# Fitting an antibody to an ADF-H domain

The binder covers a largely acidic surface of an ADF-H domain-containing protein from Chytridiomycetes, spanning a helix, neighbouring strands and adjoining loops. The binder is an antibody Fv with a heavy chain (HC) and a light chain (LC). All structures and outcomes here come from computation, not measurement.

Target: MANNTCDIDNGVLESFKKFRFRKAKSNAALVLKIDPKQLMIVEDETHENVTIDDLASELPDTSPRYIVLSYENKHDDGRVSYPLVGLFYCPDGSSDQSRMLYASAKSYVFQKADISGKIYDLNEAEELTDSWLAERLKGSSTRP

Starting design: VH: QITLKESGPTLVKPTQTLTLTCTVSGFSRRGSRIHWIRQPPGKALEWLGVIRSNGKKNYNAAFMSRLTITKDNSKNQVVLTMNNMDPVDTATYYCARSQGGERYFDYWGQGTLVTVSS VL: DIQMTQSPSSLSASVGDRVTITCKASQDIIWELAWYQQKPGKAPKLLIYDAYTLATGVPDRFSGSGYGTDFTFTISSLQPEDIATYFCQQSYSFPLTFGQGTKLEIK

Predicted starting complex, target first:
């Protein structure tokens, strides 16, 4: 089995289940952070009924985050879907140690959230837009 | 860098409505949450509430029934309105900034003393 | 609401002394605690966030530690300009709450 750099708080594991089985027809985001002393992934905040612009405005400059996003994806043909998307937010203002720590646990976090193909990196909160997400979701990736 | 300055009346009579304005100036790369915090003379700071960059608000339940925080988009201003003032509301009122995603205050206004008396 | 209990309420120390102030939360707040300095007639100034991270421009004689409910703020070698009131603030959940403060004086 894979070695884990960090453990995941039980409350976060329960939140992963809630997001996976979510039925609401709107964006929702689970924002996660690492306790660097305990090496534990904990919830930072859950956003319900959130626009992508509002989510971006709530990301800090100084430390990374993992985001599990239930995204309202409006396709060109008028279909609407609600994929789970993993976002690895790693801003330039983060310390090298923090960036390395978050990078080391990235695969494990999204594996436990049951997200394998829709994992995207962000280095600036301003990159996080509906157009940016729509572009990534059209050109699906086999690996981060 | 960002600066904050509180403005408004310094004397209010009991039962009147207090209106304070926080003027935000300077540059911030990211969205800011603007909080109102007060300090009664000789007492601990009390958090009153916050408004986020998107206008979403959280209020301290102890003040919620008479407290409103709004944005004035045209002037980079955040406005505190507190109804039915009482002498126990005498305090220095601060606005303070937290970065989006954080709940600690890296920038504070200078504060304004509001006295509530007849 | 999370109550923050700070001790001592006042403290006298000499220049060069090591100063320690404690803060206790009424429930687990993980590392989400900040420390502020407030000089008479001035607004508070952020010194430490996330229990142990120095804010930009803060001298390294200031430090913090703790996790869960018990937190400690330390000045390793007291300077004359450190005369102020110091207080903690939990940054874990709304409503945000503050300790009563510790007034620090030089002997």
């Amino acid at each position: 089995m894979a070695n884990n750099t960090c453990d995941i708080d039980n409350g976060v594991l329960e939140s992963f289940k809630k997001f996976r089985f979510r039925k609401a027809k709107s964006n929702a985001a689970l924002v996660l952070k690492i306790d660097p002393k305990q090496l534990m992934i904990v919830e930072d905040e859950t956003h319900e009924n959130v626009t992508i612009d509002d989510l971006a405005s709530e990301l800090p400059d100084t430390s990374p985050r993992y985001i599990v996003l239930s995204y309202e994806n409006k396709h060109d043909d008028g279909r609407v879907s609600y994929p789970l998307v993993g976002l690895f937010y790693c801003p330039d203002g983060s310390s090298d140690q923090s960036r390395m720590l978050y990078a080391s646990a990235k695969s494990y976090v999204f594996q436990k959230a049951d997200i394998s193909g829709k994992i995207y990196d962000l280095n600036e909160a301003e990159e996080l837009t509906d157009s940016w997400l729509a572009e990534r979701l059209k050109g699906s990736s086999t690996r981060p | 860098q960002i600066t904050l300055k509180e403005s408004g009346p310094t004397l209010v009579k009991p039962t009147q409505t207090l209106t304070l304005t926080c003027t935000v100036s300077g540059f911030s790369r990211r969205g800011s949450r603007i909080h109102w915090i007060r300090q009664p003379p000789g007492k601990a700071l009390e958090w009153l509430g916050v408004i986020r960059s998107n206008g979403k608000k959280n209020y301290n339940a102890a003040f919620m029934s008479r407290l409103t925080i709004t944005k004035d988009n045209s002037k980079n201003q955040v406005v505190l309105t507190m109804n039915n003032m009482d002498p126990v509301d005498t305090a220095t009122y601060y606005c303070a900034r937290s970065q989006g995603g954080e709940r600690y205050f890296d920038y504070w206004g200078q504060g304004t003393l509001v006295t509530v008396s007849s | 609401d999370i109550q923050m209990t700070q001790s001592p309420s006042s403290l006298s120390a000499s220049v060069g002394d090591r100063v320690t102030i404690t803060c206790k939360a009424s429930q687990d707040i993980i590392w989400e605690l900040a420390w502020y300095q407030q000089k008479p007639g001035k607004a508070p100034k952020l010194l430490i966030y996330d229990a142990y991270t120095l804010a930009t421009g803060v001298p390294d004689r200031f430090s913090g530690s703790g996790y869960g409910t018990d937190f400690t703020f330390t000045i390793s070698s007291l300077q004359p300009e450190d005369i102020a009131t110091y207080f903690c603030q939990q940054s874990y959940s709304f409503p945000l709450t503050f300790g009563q403060g510790t007034k620090l004086e030089i002997k």

Numbering is sequential along each chain, not by an antibody scheme. Binder residues carry HC or LC; all others belong to the target. Each candidate is built on and compared with the current lead, initially the starting design.

## The helix and its adjoining loop

HC Arg30 forms salt bridges with Asp61 and Glu126 and hydrogen bonds with Tyr89 and the Leu59 backbone, while HC Asn54 hydrogen-bonds to target Asp54. What does HC Arg30Thr/Asn54Phe do?

Prediction: Computed binding goes down sharply, and no reliable pose emerges. Lost salt bridges or the bulky ring could be responsible.

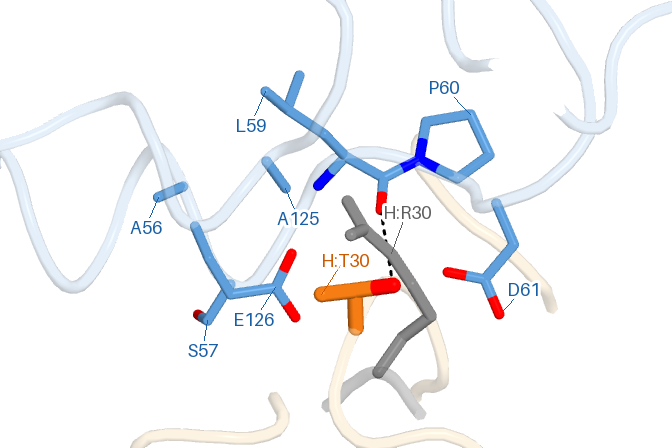
HC Arg30Thr is shown near Asp61 and Glu126, with the old side chain gray, the new one orange and target residues blue. Here and below, any dashes link polar atoms that lie close in one sampled model; the text counts only contacts that most of the models share.

What if HC Asn54Met alone replaces that hydrogen-bonding partner of target Asp54?

Prediction: The substitution is predicted to be advantageous and enters the current lead. Methionine rests against target Asp54, suggesting that flexible packing serves this helix better than the hydrogen bond.

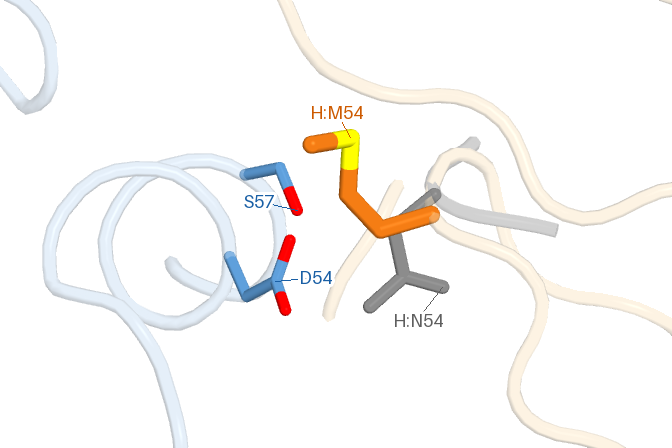
HC Asn54Met is shown with target Asp54 and Ser57.

## The strands

LC Trp31, in CDR-L1, lies against Ile34, Asp35 and Pro36, where a strand becomes a loop. How does the small, polar LC Trp31Ser fare?

Prediction: It is predicted to be severely damaging, leaving no dependable pose. Serine probably cannot replace the ring's broad packing surface.

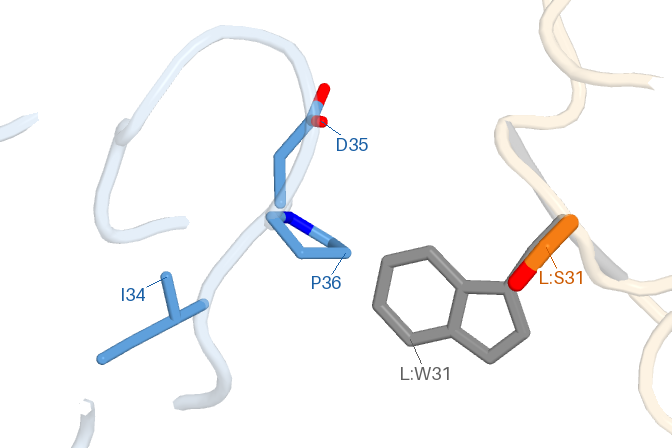
LC Trp31Ser is laid onto the earlier pose beside Ile34, Asp35 and Pro36.

And LC Trp31Val, which offers the same patch a branched hydrophobic group?

Prediction: Computed binding again goes far down, with the placement uncertain. Hydrophobicity alone seems insufficient without tryptophan's size and flat shape.

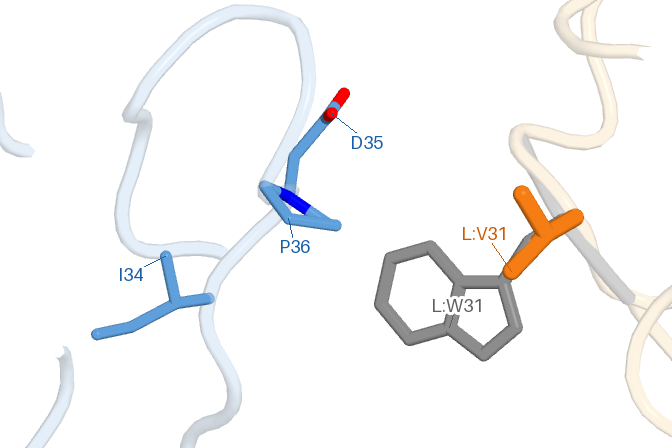
LC Trp31Val is laid onto the earlier pose beside Ile34, Asp35 and Pro36.

HC Arg33 pairs with Glu45 and Glu58; HC Arg103 pairs with Asp44 but sits near positive Lys33. What follows from HC Arg33Glu/Arg103Tyr?

Prediction: The pair is predicted to be highly damaging and yields no trustworthy pose. An acid facing two glutamates plausibly repels them, though neither substitution is tested alone.

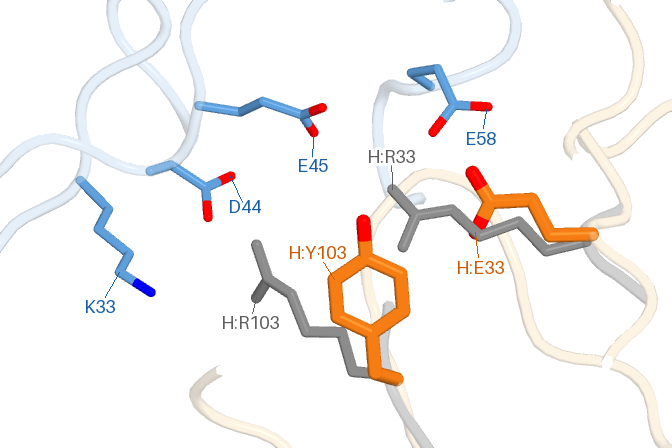
HC Arg33Glu/Arg103Tyr is overlaid on the earlier pose with Lys33, Asp44, Glu45 and Glu58.

Next to HC Arg103 and its Asp44 salt bridge, HC Tyr104 grazes Thr62. What about HC Arg103Tyr/Tyr104Gly?

Prediction: Computed binding goes down steeply, with no clear pose. Tyrosine may fit poorly in its new place, or glycine may loosen CDR-H3.

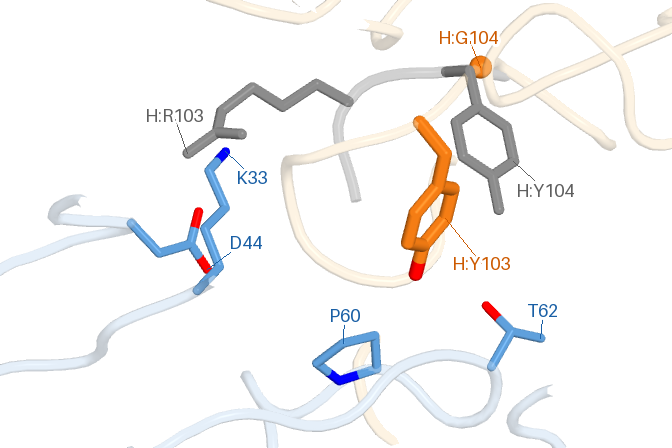
HC Arg103Tyr/Tyr104Gly is overlaid on the earlier pose with Lys33, Asp44, Pro60 and Thr62.

## Both flanks of the site

In the current lead, HC Arg30 engages Asp61, Tyr89 and Glu126, and HC Arg103 remains beside Asp44 and Lys33. How does HC Arg30Lys/Arg103Lys compare?

Prediction: Computed binding goes up, making this the current lead. HC Lys30 only brushes Ala56 and Glu126, and HC Lys103 holds no lasting contact, but HC Gly101 gains a backbone hydrogen bond to Glu58. CDR-H3 may settle better despite the lost salt bridges; neither lysine can be credited separately.

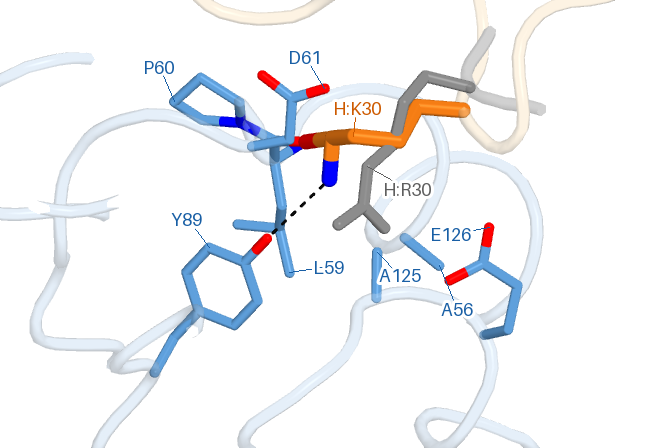
HC Arg30Lys is shown with Ala56, Asp61, Tyr89 and Glu126.

HC Ser53 hydrogen-bonds to Ser57, and LC Trp31 now covers Lys33 through Pro36, plus Val42. What comes of HC Ser53Thr/LC Trp31Gln?

Prediction: This candidate is predicted to be very damaging and finds no convincing pose. The earlier tryptophan replacements make the missing ring the likelier cause, leaving threonine's effect unknown.

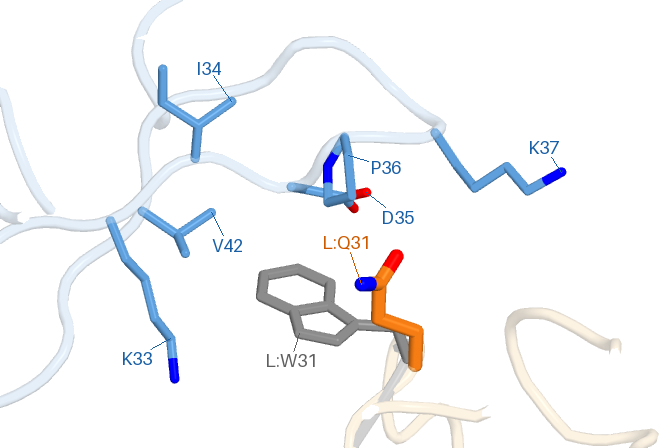
LC Trp31Gln is placed on the earlier pose among Lys33, Asp35, Pro36 and Val42.

HC Gly31, in CDR-H1, makes only glancing contact with Ser57. What happens with HC Gly31Arg?

Prediction: Computed binding goes down. Arginine pairs with Asp61, bonds to the Leu59 backbone and meets Ala125. However, HC Gln99 and HC Gly101 lose hydrogen bonds to Asp61 and Glu58 respectively, and HC Arg52 loses its packing against Glu58. The new contacts apparently cost more central ones.

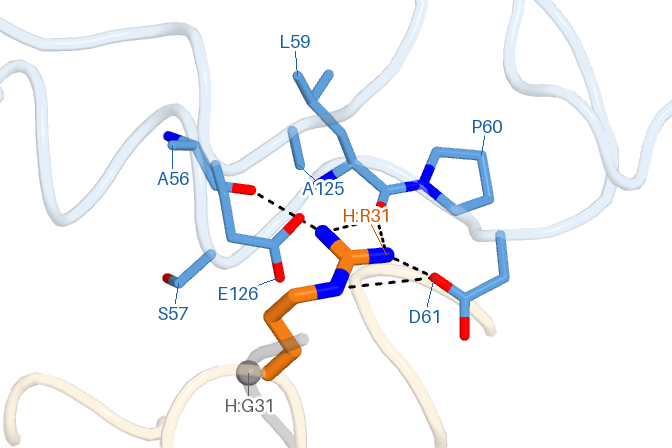
HC Gly31Arg is shown with Ser57, Leu59, Asp61 and Ala125.

LC Ile30, beside the tryptophan, has no persistent target contact. What does LC Ile30Arg do?

Prediction: It is predicted to be strongly advantageous and joins the current lead. The arginine sits near like-charged Lys33, which does not explain the gain. Elsewhere, HC Gln99 gains a hydrogen bond to Thr62 and HC Gly101 a backbone bond to Arg65, while LC Trp31 leaves Ile34. Positive charge may suit the acidic surface overall.

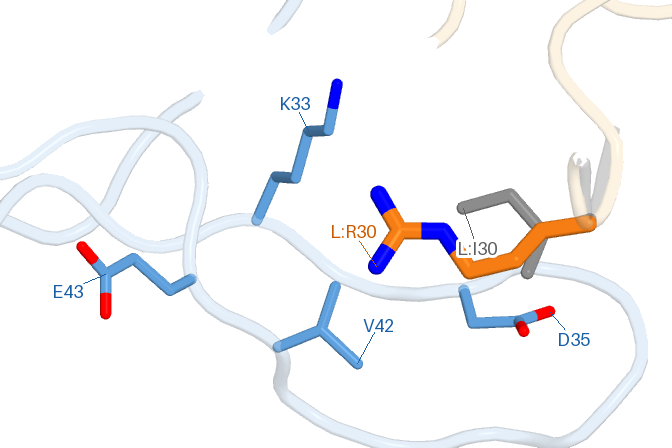
LC Ile30Arg is shown with Lys33, Asp35, Val42 and Glu43.

With HC Gly31 skimming Ser57 and LC Arg30 near Lys33, how does HC Gly31Asn/LC Arg30Glu fare?

Prediction: Computed binding goes down a long way. Asparagine contacts Ser57 and bonds to Asp61 and the Leu59 backbone, while glutamate finds no stable partner. HC Arg33 and HC Arg52 both lose their Glu45 salt bridges, a likely cost that either substitution could cause.

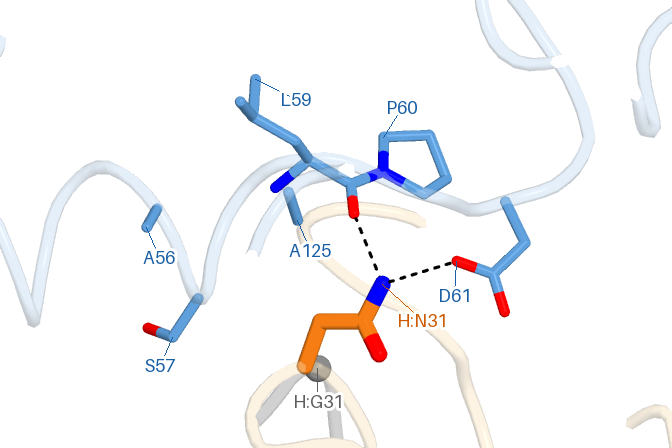
HC Gly31Asn is shown with Ser57, Leu59 and Asp61.

## CDR-H3 and the Pro60 loop

HC Lys56 pairs with Glu45, and HC Gly100 lightly touches Ser57 through Pro60. What is the effect of HC Lys56Glu/Gly100Leu?

Prediction: Together they are predicted to be severely damaging. Leucine presses against Glu58 through Pro60, but the glutamate makes no lasting contact, HC Gly101 loses its backbone bonds, and HC Glu102 leaves Pro60. Charge reversal and crowding may both contribute.

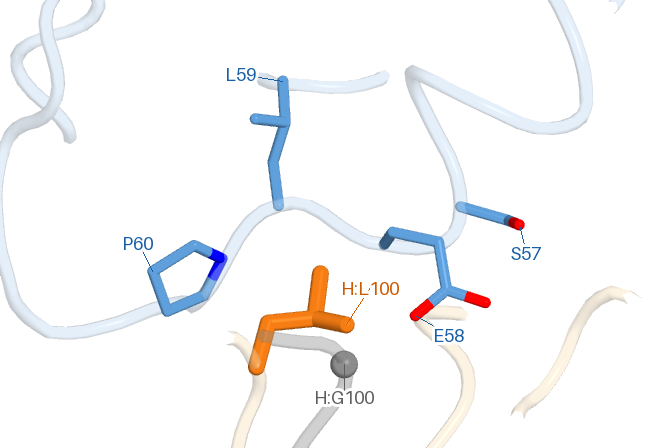
HC Gly100Leu is shown with Ser57, Glu58, Leu59 and Pro60.

HC Gln99 rests on Pro60 and hydrogen-bonds to Thr62 and the Asp61 backbone. How does HC Gln99His compare?

Prediction: Computed binding goes down. Histidine keeps the Asp61 bond and lies along Pro60 through Thr62, and HC Arg97 gains a salt bridge to Asp61. Yet the Thr62 bond, the HC Gly101 backbone bonds and the HC Lys56 salt bridge disappear, suggesting that the ring shifts the loop.

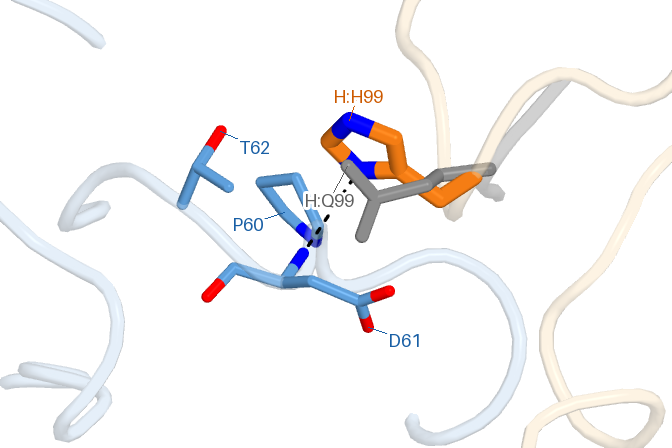
HC Gln99His is shown with Pro60, Asp61 and Thr62.

HC Gly101 makes backbone hydrogen bonds to Glu58 and Arg65. What does HC Gly101Tyr bring?

Prediction: It is predicted to be highly damaging. Tyrosine reaches Val31, Asp44, Glu45 and His47, hydrogen-bonding to the histidine, and keeps a backbone bond with Glu58. The Arg65 bond and the HC Lys56 bridge to Glu45 vanish, however. Covering acidic groups with a ring may cost more than the packing returns.

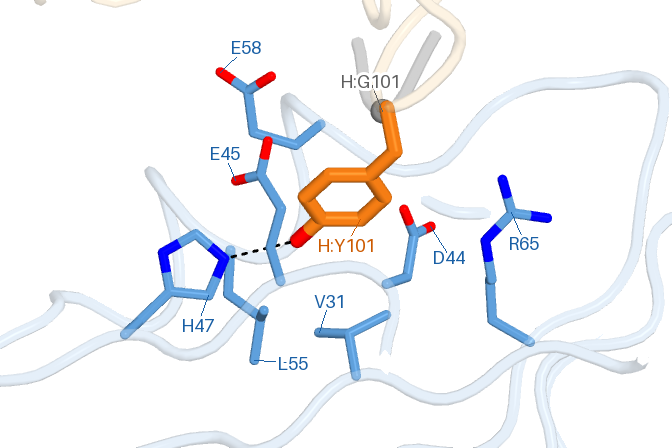
HC Gly101Tyr is shown with Val31, Asp44, Glu45, His47 and Glu58.

## The whole interface

The best design carries HC Arg30Lys/Asn54Met/Arg103Lys and LC Ile30Arg. Its computed binding is far above the start's, and its interface is modelled with confidence.

Final design: VH: QITLKESGPTLVKPTQTLTLTCTVSGFSRKGSRIHWIRQPPGKALEWLGVIRSMGKKNYNAAFMSRLTITKDNSKNQVVLTMNNMDPVDTATYYCARSQGGEKYFDYWGQGTLVTVSS VL: DIQMTQSPSSLSASVGDRVTITCKASQDIRWELAWYQQKPGKAPKLLIYDAYTLATGVPDRFSGSGYGTDFTFTISSLQPEDIATYFCQQSYSFPLTFGQGTKLEIK

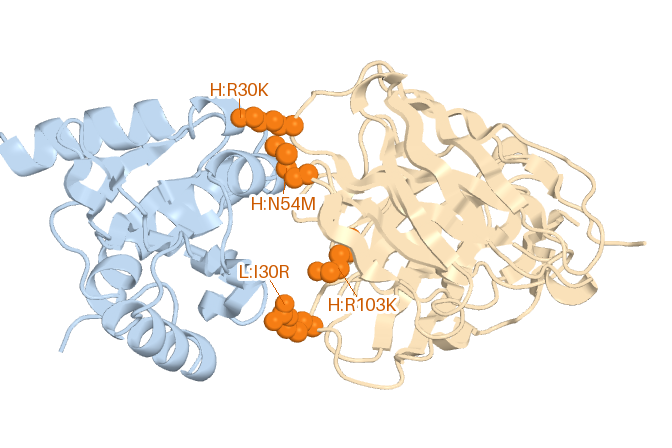
The final complex shows the target in pale blue, the binder in pale orange and the changed side chains as orange spheres.

The predictions favor positive side chains facing the central acids: HC Arg33 and HC Arg52 at Glu45 and Glu58, and HC Lys56 at Glu45. They favor flexible HC Met54 on the helix, broad LC Trp31 over Asp35 and Pro36, LC Arg30 beside it, and HC Lys30 with HC Lys103 as a pair. In CDR-H3, they favor polar HC Gln99 followed by glycines that let the backbone approach. HC Glu102 and LC Glu32 pair with Arg65 and Lys33 respectively, though neither is varied.

They disfavor replacing the tryptophan with smaller residues, turning positive residues acidic, and enlarging HC Gly31, HC Gly100 or HC Gly101, where added contacts come with losses elsewhere.